# Fitting a helical minibinder to YxlF

The starting design was a 75-residue helical minibinder that rested two of its helices against YxlF, a bacterial ABC transporter ATP-binding protein. Everything said here about binding, structures and outcomes alike, was computed rather than measured.

Target sequence: MLICDKLYKRYAKNAPYAVEDLTLKVGEGEIFGFLGPNGAGKSTTIKMIVSLLNSDSGEVSLDGITAKDDPIAYKRLIGYVADEPQFYDKMSANEHLAFIGDLYRIPQDERTERISKLAVTLRLQDALDDEIGSFSHGMRQKLAIISALLPAPKLLVLDEPMVGLDPKASFEVKNLLKELAKEGKIVFFSTHVLEVAQQLCTSLGIINEGKLIYHGTFEALQNERDESLEELFLELTEKG

Starting design: MFKRIVKIAVLLLEQLLEKHPKFSDKVKKRIRKVIELLKKGKLTEEELFQIYYFYNVGNDPEGFLKTLEKIIKKR

Computed backbone of the complex, before any changes:
Amino acid sequence: MLICDKLYKRYAKNAPYAVEDLTLKVGEGEIFGFLGPNGAGKSTTIKMIVSLLNSDSGEVSLDGITAKDDPIAYKRLIGYVADEPQFYDKMSANEHLAFIGDLYRIPQDERTERISKLAVTLRLQDALDDEIGSFSHGMRQKLAIISALLPAPKLLVLDEPMVGLDPKASFEVKNLLKELAKEGKIVFFSTHVLEVAQQLCTSLGIINEGKLIYHGTFEALQNERDESLEELFLELTEKG
Amino acid sequence: MFKRIVKIAVLLLEQLLEKHPKFSDKVKKRIRKVIELLKKGKLTEEELFQIYYFYNVGNDPEGFLKTLEKIIKKR
């Protein structure tokens, strides 16, 4: 269970809150879509969840573990895929994954099995011996996802994961995320694109001007209105 | 195992210095100090984990800088 409890964050004493009174819970097996316009507080919230940014007040916990109480144990439960993943371009994908395996002390048989399964699922298996510098944006995204999943985290957090992916790569990533949820993992992704959230998430949160203005399912949101999801999203985030 | 982690961590940090000229001189000096400590074998496994965890962010210099400062201050 991921729990955000009354999170607040502003970047200057006199600035408006980037995130204000944010409370949400995301359970095992959920694919949670964090939807909002750019500048609404999505990235700030993600950074607090993954412990890259301290909240001004409130707390984030994962299965009762907080970053304040045990920062290493907390971070080991999380796989994070940034919007622009960073690699050393002159190494192969296999060399990078060996580095991750060493860093997390993953037994060789387990890492071999996990790498094979993840690479086949994302259709990257034939590129693992190629230099990362030759990778397309989509291939770099897939490698970032494999890297984040190799340690077998409880929570996978992805920042704008579908941006710049062709339809085939997008389909492969969506299928992997659905498989992780079926295994009982927690998937948390941000997007500013309603269609991405609609296609993938089992539950959603809508954030605007630093405030969580909806938390629920698309079904609950749609069943109350005759409007399209696009019209309803625009109404909820008006002037955002 | 440890040799590979240290070698790749050095390569990642050196690439970061090369690709991000926007870092202030203060930030660059901290990164170079951490590279020096890495090459001397003076960082722990937990410190290497923290460097990698923050390296993957790219866009959060505050958390990264605080991590580097903690590593340097222990010396």

The binder's first helix laid I5, I8, L11 and L12 along a hydrophobic stretch of the target that included Y88, M91, F99 and L103. On either side, binder R4 and K19 formed salt bridges with target D102 and D89. The third helix set F49 among target I72, K75, R76, L103 and Y104, and Y52 against target F99, I100 and L103. Farther along, binder Y53, F54 and V57 gathered around the target's loop residue L52.

## The aromatic face of the third helix

Trial 1, A9I + Q15R + Y53Q, was predicted to destabilize the complex. Binder I9 gained contact with target F99, and R15 traded hydrogen bonds to the target backbone for a salt bridge with D89. The shorter binder Q53 hydrogen-bonded to target K75 but lost the tyrosine's hold on V50 and L52. The surrendered backbone bonds may have outweighed the additions.

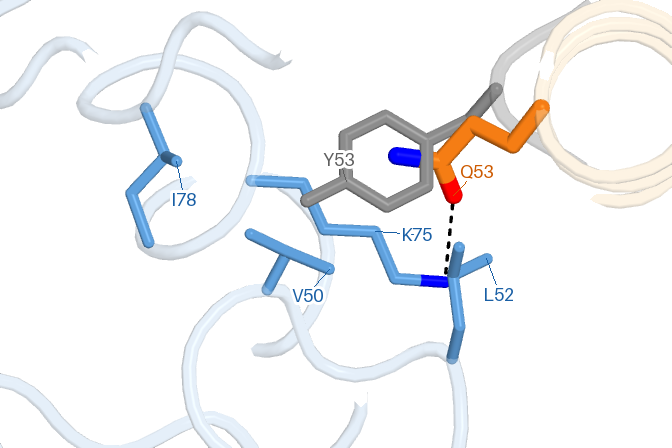
Y53Q beside target V50, L52, K75 and I78, with the old side chain gray, the new one orange and target residues blue. Only one of the repeated predictions is pictured each time, with dashes for its possible hydrogen bonds; the text counts only contacts that most of the models share.

Trial 2, R4K + F49Y + N56Y, gave a predicted loss. Binder K4 did not keep the arginine's salt bridge to target D102, and Y49 lost touch with target R76. Binder Y56 settled against target Q86, apparently too little to compensate.

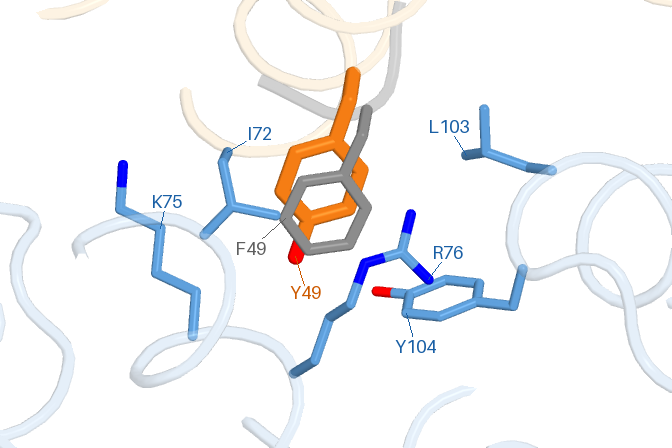
F49Y among target I72, K75, R76, L103 and Y104.

In trial 3, L48M + V57A was predicted to stabilize the complex, and both edits were carried forward. Their own contacts explained little: binder 48 still only grazed target L103, and 57 still met target L52. Elsewhere, binder R4 gained a hydrogen bond to the backbone of target A98 and binder Y52 reached target H96, suggesting a small adjustment in how the helices sat.

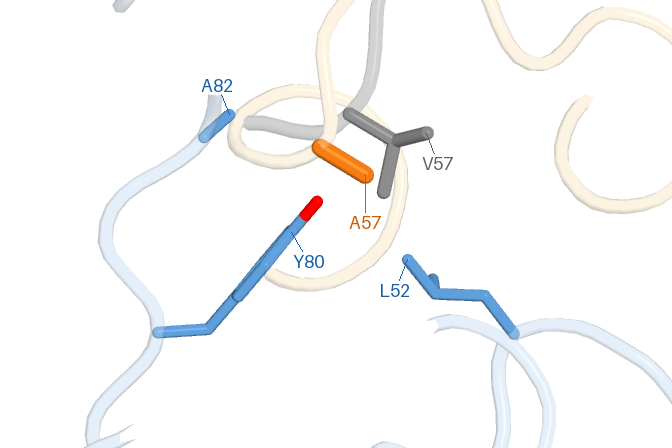
V57A near target L52, Y80 and A82.

## The D102 edge and the target's loops

Trial 4, R4E + I8T + L12M, left predicted stability about unchanged and was not kept. Binder E4 lost all steady contact, giving up the bridge to target D102 but also removing a positive charge from beside target R111. Binder T8 still met target M91 and F99, while M12 kept F99 and let go of Y88. A new hydrogen bond from binder Y55 to the backbone of target F87 may have helped balance the exchange.

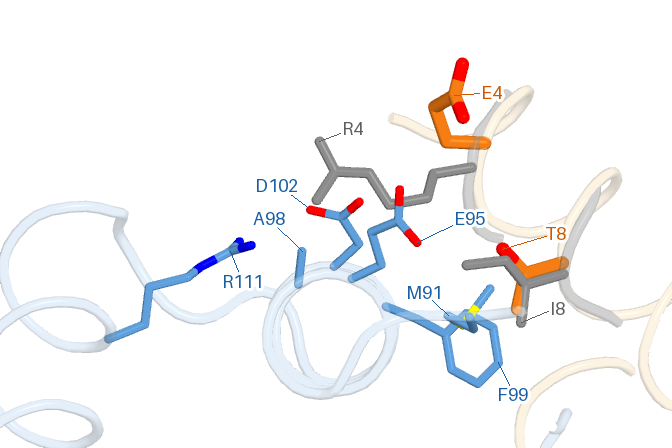
R4E and I8T with target M91, E95, A98, F99, D102 and R111.

Y53R + F54I + D60N, in trial 5, produced a large predicted loss. Binder R53 preserved the hydrogen bond to target V50 but left L52 and brought its positive charge close to K75, a plausible source of repulsion. Binder I54 stayed against target L52, and N60 added a hydrogen bond to that residue's backbone.

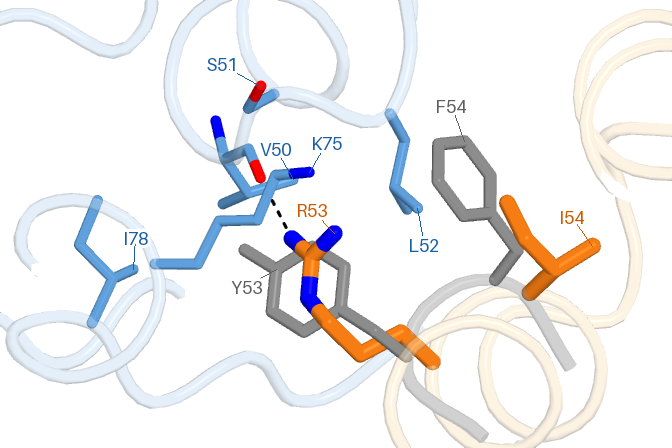
Y53R and F54I beside target V50, S51, L52, K75 and I78.

Trial 6 combined M1G + N56K + G63A for a predicted gain, making this the best design so far. Binder G1 formed a backbone hydrogen bond to target D102, where methionine had no longer held steady contact. Binder K56 retained the asparagine's bond to the backbone of target Y80, and A63 remained at the fringe. Alanine favors a helix more than glycine does, so part of the benefit could have been internal.

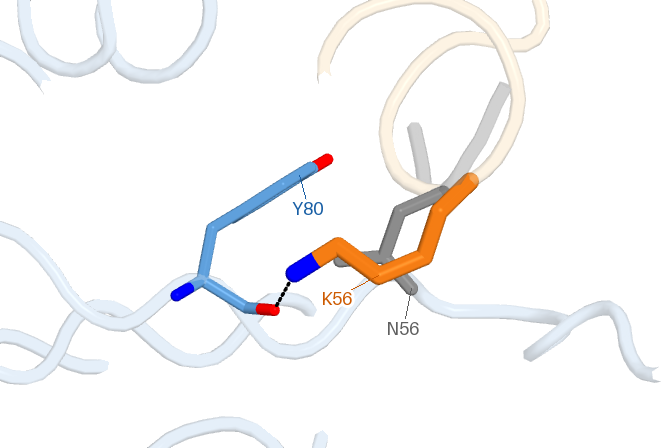
N56K next to target Y80.

## The hydrophobic center

Trial 7, L11Q + F49M + D60E, was predicted to destabilize the complex. Binder M49 kept target L103 and Y104 but lost I72, K75 and R76, suggesting that a flexible chain covered this site less well than a flat ring. Binder Q11 stayed against target Y88, and E60 lost the aspartate's faint contact with target K47.

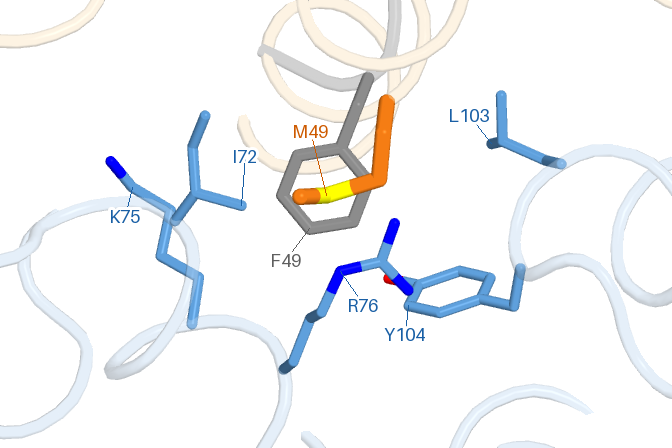
F49M among target I72, K75, R76, L103 and Y104.

A large predicted loss followed L11I + M48W + Y52I in trial 8. Binder I52 still touched target F99 and L103 but no longer reached H96 or I100, and the bulkier W48 leaned on L103. Although binder I11 kept target Y88, binder Q15 and K19 lost their links to D89. The damage appeared to involve both helices.

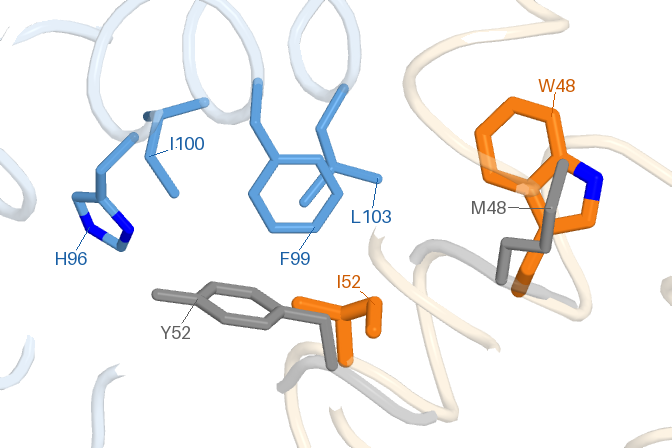
Y52I and M48W against target H96, F99, I100 and L103.

Trial 9 made the conservative edits E45D + E46D + F49Y and gave a predicted loss. Binder D45 kept the salt bridge to target R105, and D46 stayed peripheral. Binder Y49 retained all the phenylalanine's partners and added a hydrogen bond to the backbone of target K75. The contacts did not explain this result, though burying a hydroxyl can carry a cost.

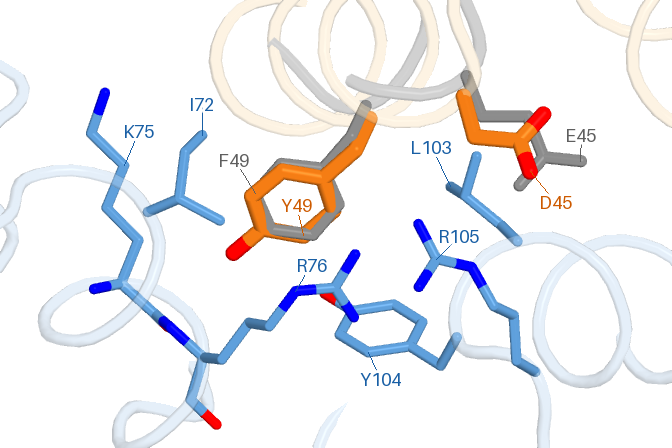
F49Y and E45D with target I72, K75, R76, L103, Y104 and R105.

In trial 10, A9L + L12M + E46D yielded a predicted gain and became the best design so far. Binder L9 reached target F99, which alanine had only brushed, while M12 kept F99 and released Y88. Binder D46 moved closer to target I72. Fuller coverage of the F99 ring plausibly helped, but no edit was isolated, and other residues at position 9 also touched that ring in designs that fared worse.

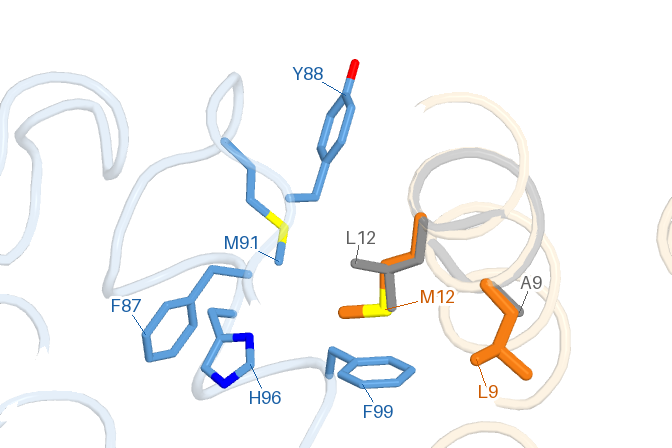
L12M and A9L near target F87, Y88, M91, H96 and F99.

Trial 11, I8R + E45M + A57S, was predicted to destabilize the complex. Binder R8 added a hydrogen bond to the backbone of target E95, but placed a charge beside hydrophobic M91 and F99. Binder M45 could not form the salt bridge to target R105, and S57 stayed against target L52. Binder G1 and R4 also lost hydrogen bonds, so the polar rim probably suffered too.

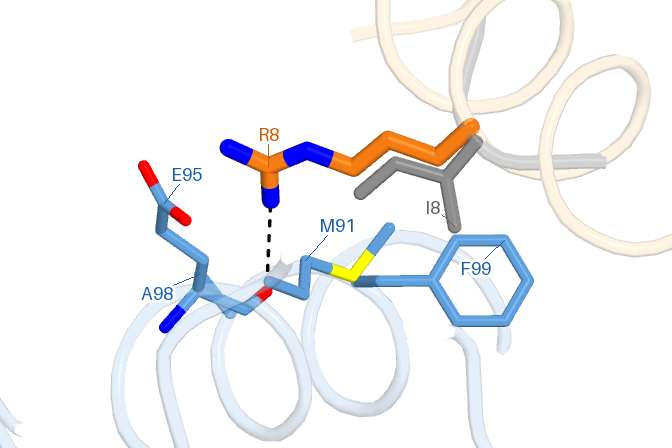
I8R beside target M91, E95, A98 and F99.

## Around the target's L52 and Y80

L9K + L11M + A57N brought a large predicted loss in trial 12. Each position kept its partner: binder K9 met target F99, M11 met Y88 and N57 met L52. Putting a charge against F99 may have been costly. Elsewhere, binder Y52 lost target H96 and binder K56 lost target Y80.

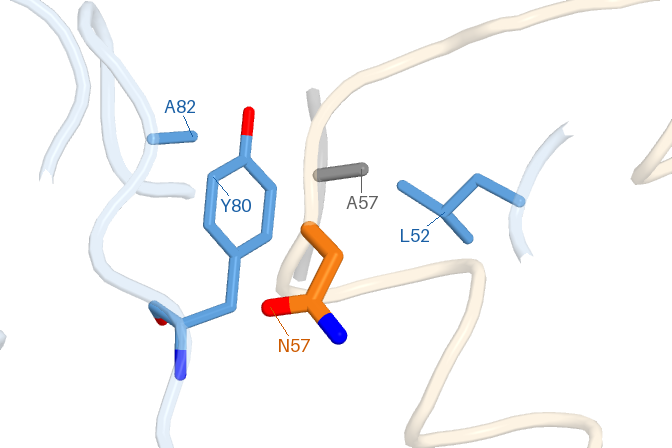
A57N near target L52, Y80 and A82.

Trial 13, L9F + Y53H, was also a predicted loss. Binder F9 stayed against target F99. The smaller ring of binder H53 kept the hydrogen bond to target V50 but no longer nestled against that residue, hinting that tyrosine's size mattered as well as its hydroxyl.

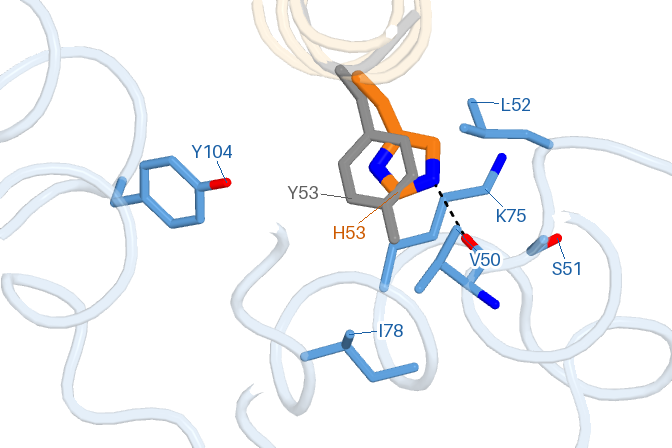
Y53H with target V50, S51, L52, K75, I78 and Y104.

In trial 14, D46F + F54L + A57Q was predicted to destabilize the complex. Binder F46 found no partner beyond target I72, while Q57 extended to target Y80. Binder L54 largely withdrew from target L52 and K75, and binder Q50 lost its hydrogen bond to K75. The looser fit around that lysine may have contributed.

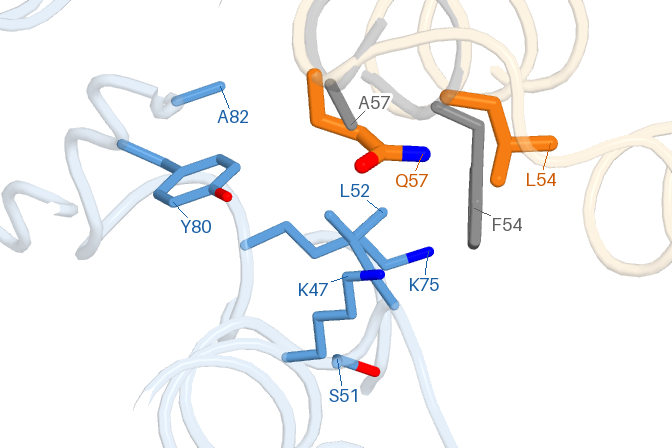
A57Q and F54L near target K47, S51, L52, K75, Y80 and A82.

Trial 15, F54A + A57E + A63L, made no clear predicted difference and was set aside. Binder A54 gave up most of the ring's contact, but L63 reached target K47 and L53. Binder E57 hydrogen-bonded to target Y80, despite approaching the like charge of D83. The additions may have offset the missing ring, and position 57 evidently could accept a larger, charged side chain.

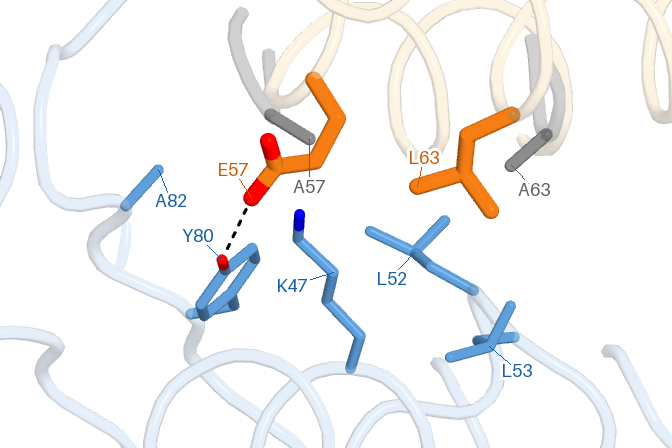
A57E and A63L with target K47, L52, L53, Y80 and A82.

R4W + F49M + K56Y gave a predicted loss in trial 16. Binder Y56 made extensive new contact, including hydrogen bonds to the backbone of target Y80 and A82. However, binder W4 forfeited the salt bridge to target D102, and M49 lost target I72 and R76. Any benefit from the tyrosine seems to have been outweighed.

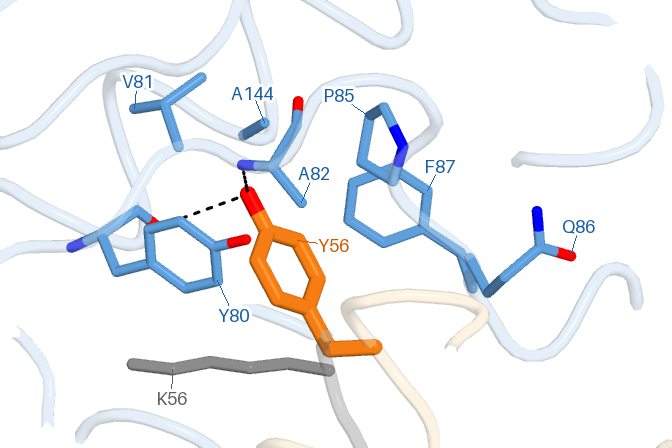
K56Y among target Y80, V81, A82, P85, Q86, F87 and A144.

## The rims at K75 and Y88

Trial 17, Q50E + K56Q + L65Q, was predicted to be roughly neutral and was not carried forward. Binder E50 replaced a hydrogen bond to target K75 with a salt bridge, which may be worth little extra where water competes for both charges. Binder Q56 still rested against target Y80, and position 65 remained off the interface.

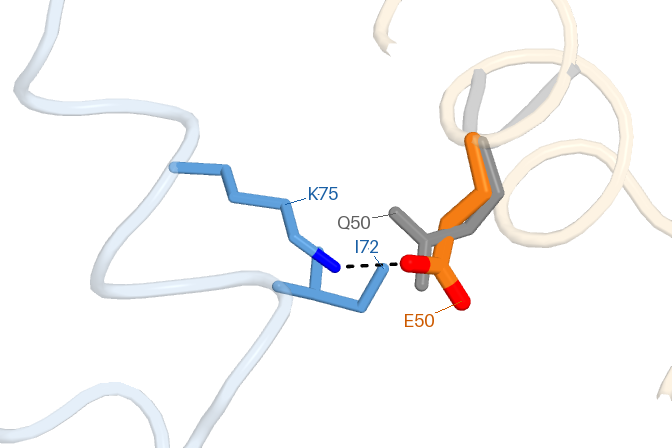
Q50E beside target I72 and K75.

Trial 18, I8R + F54I + Y55Q, was predicted to destabilize the complex. Binder R8 hydrogen-bonded to target H96 but again brought charge to the hydrophobic patch. Binder I54 drew away from target L52 and K75, and Q55 lost the tyrosine's bond to the backbone of target F87. Binder Q15 and K19 also released target D89, suggesting a loosened grip on that loop.

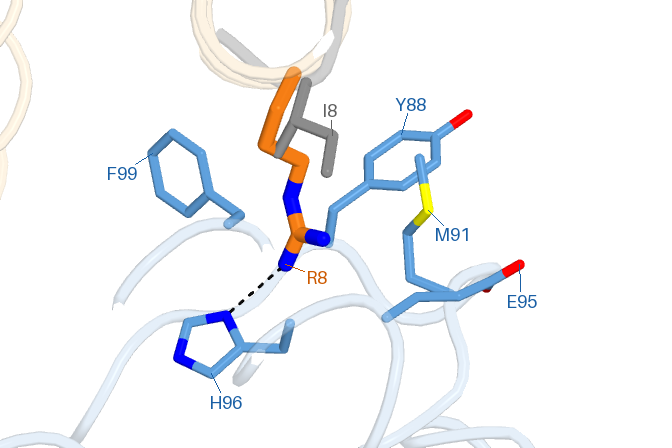
I8R near target Y88, M91, E95, H96 and F99.

## What the target wants

The overall best design came from trial 10 and carried M1G + A9L + L12M + E46D + L48M + N56K + V57A + G63A. It was a large predicted gain over the start, with a confidently modelled interface.

Final design: GFKRIVKILVLMLEQLLEKHPKFSDKVKKRIRKVIELLKKGKLTEDEMFQIYYFYKAGNDPEAFLKTLEKIIKKR

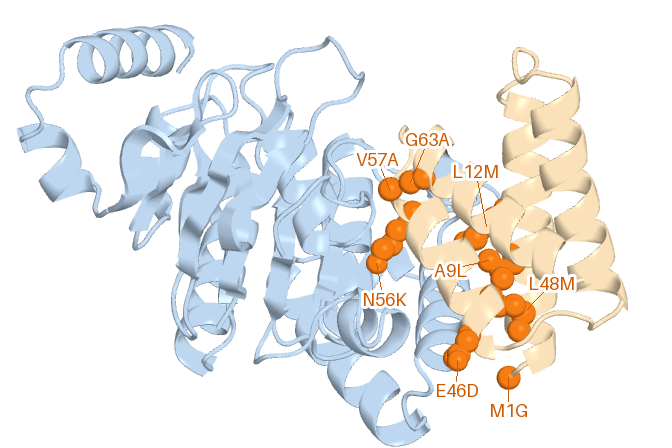
The whole final complex, with the target pale blue, the binder pale orange and side chains that differ from the start as orange spheres.

Because edits came in groups, preferences at single positions remain inferences. The predictions favor an aromatic core on the binder's third helix: F49 between target I72 and Y104, Y52 over target F99 and L103, and Y53 bonded to the backbone of target V50. Every trial that replaced one of these was a predicted loss. On the first helix, they favor uncharged, mostly hydrophobic side chains at 8, 9 and 12 around target F99, and leucine at 11 against target Y88.

At the rim, the favored design paired binder R4, K19, E45 and D60 with target D102, D89, R105 and K47, respectively, while binder Q15 and Y55 bonded to the backbone of the target's F87 loop. Binder positions 4, 50, 54, 56 and 57 each tolerated a replacement in some combination. The predictions argue against positive charge beside target F99 or K75, and against giving up the aromatic core for extra contacts at the edge.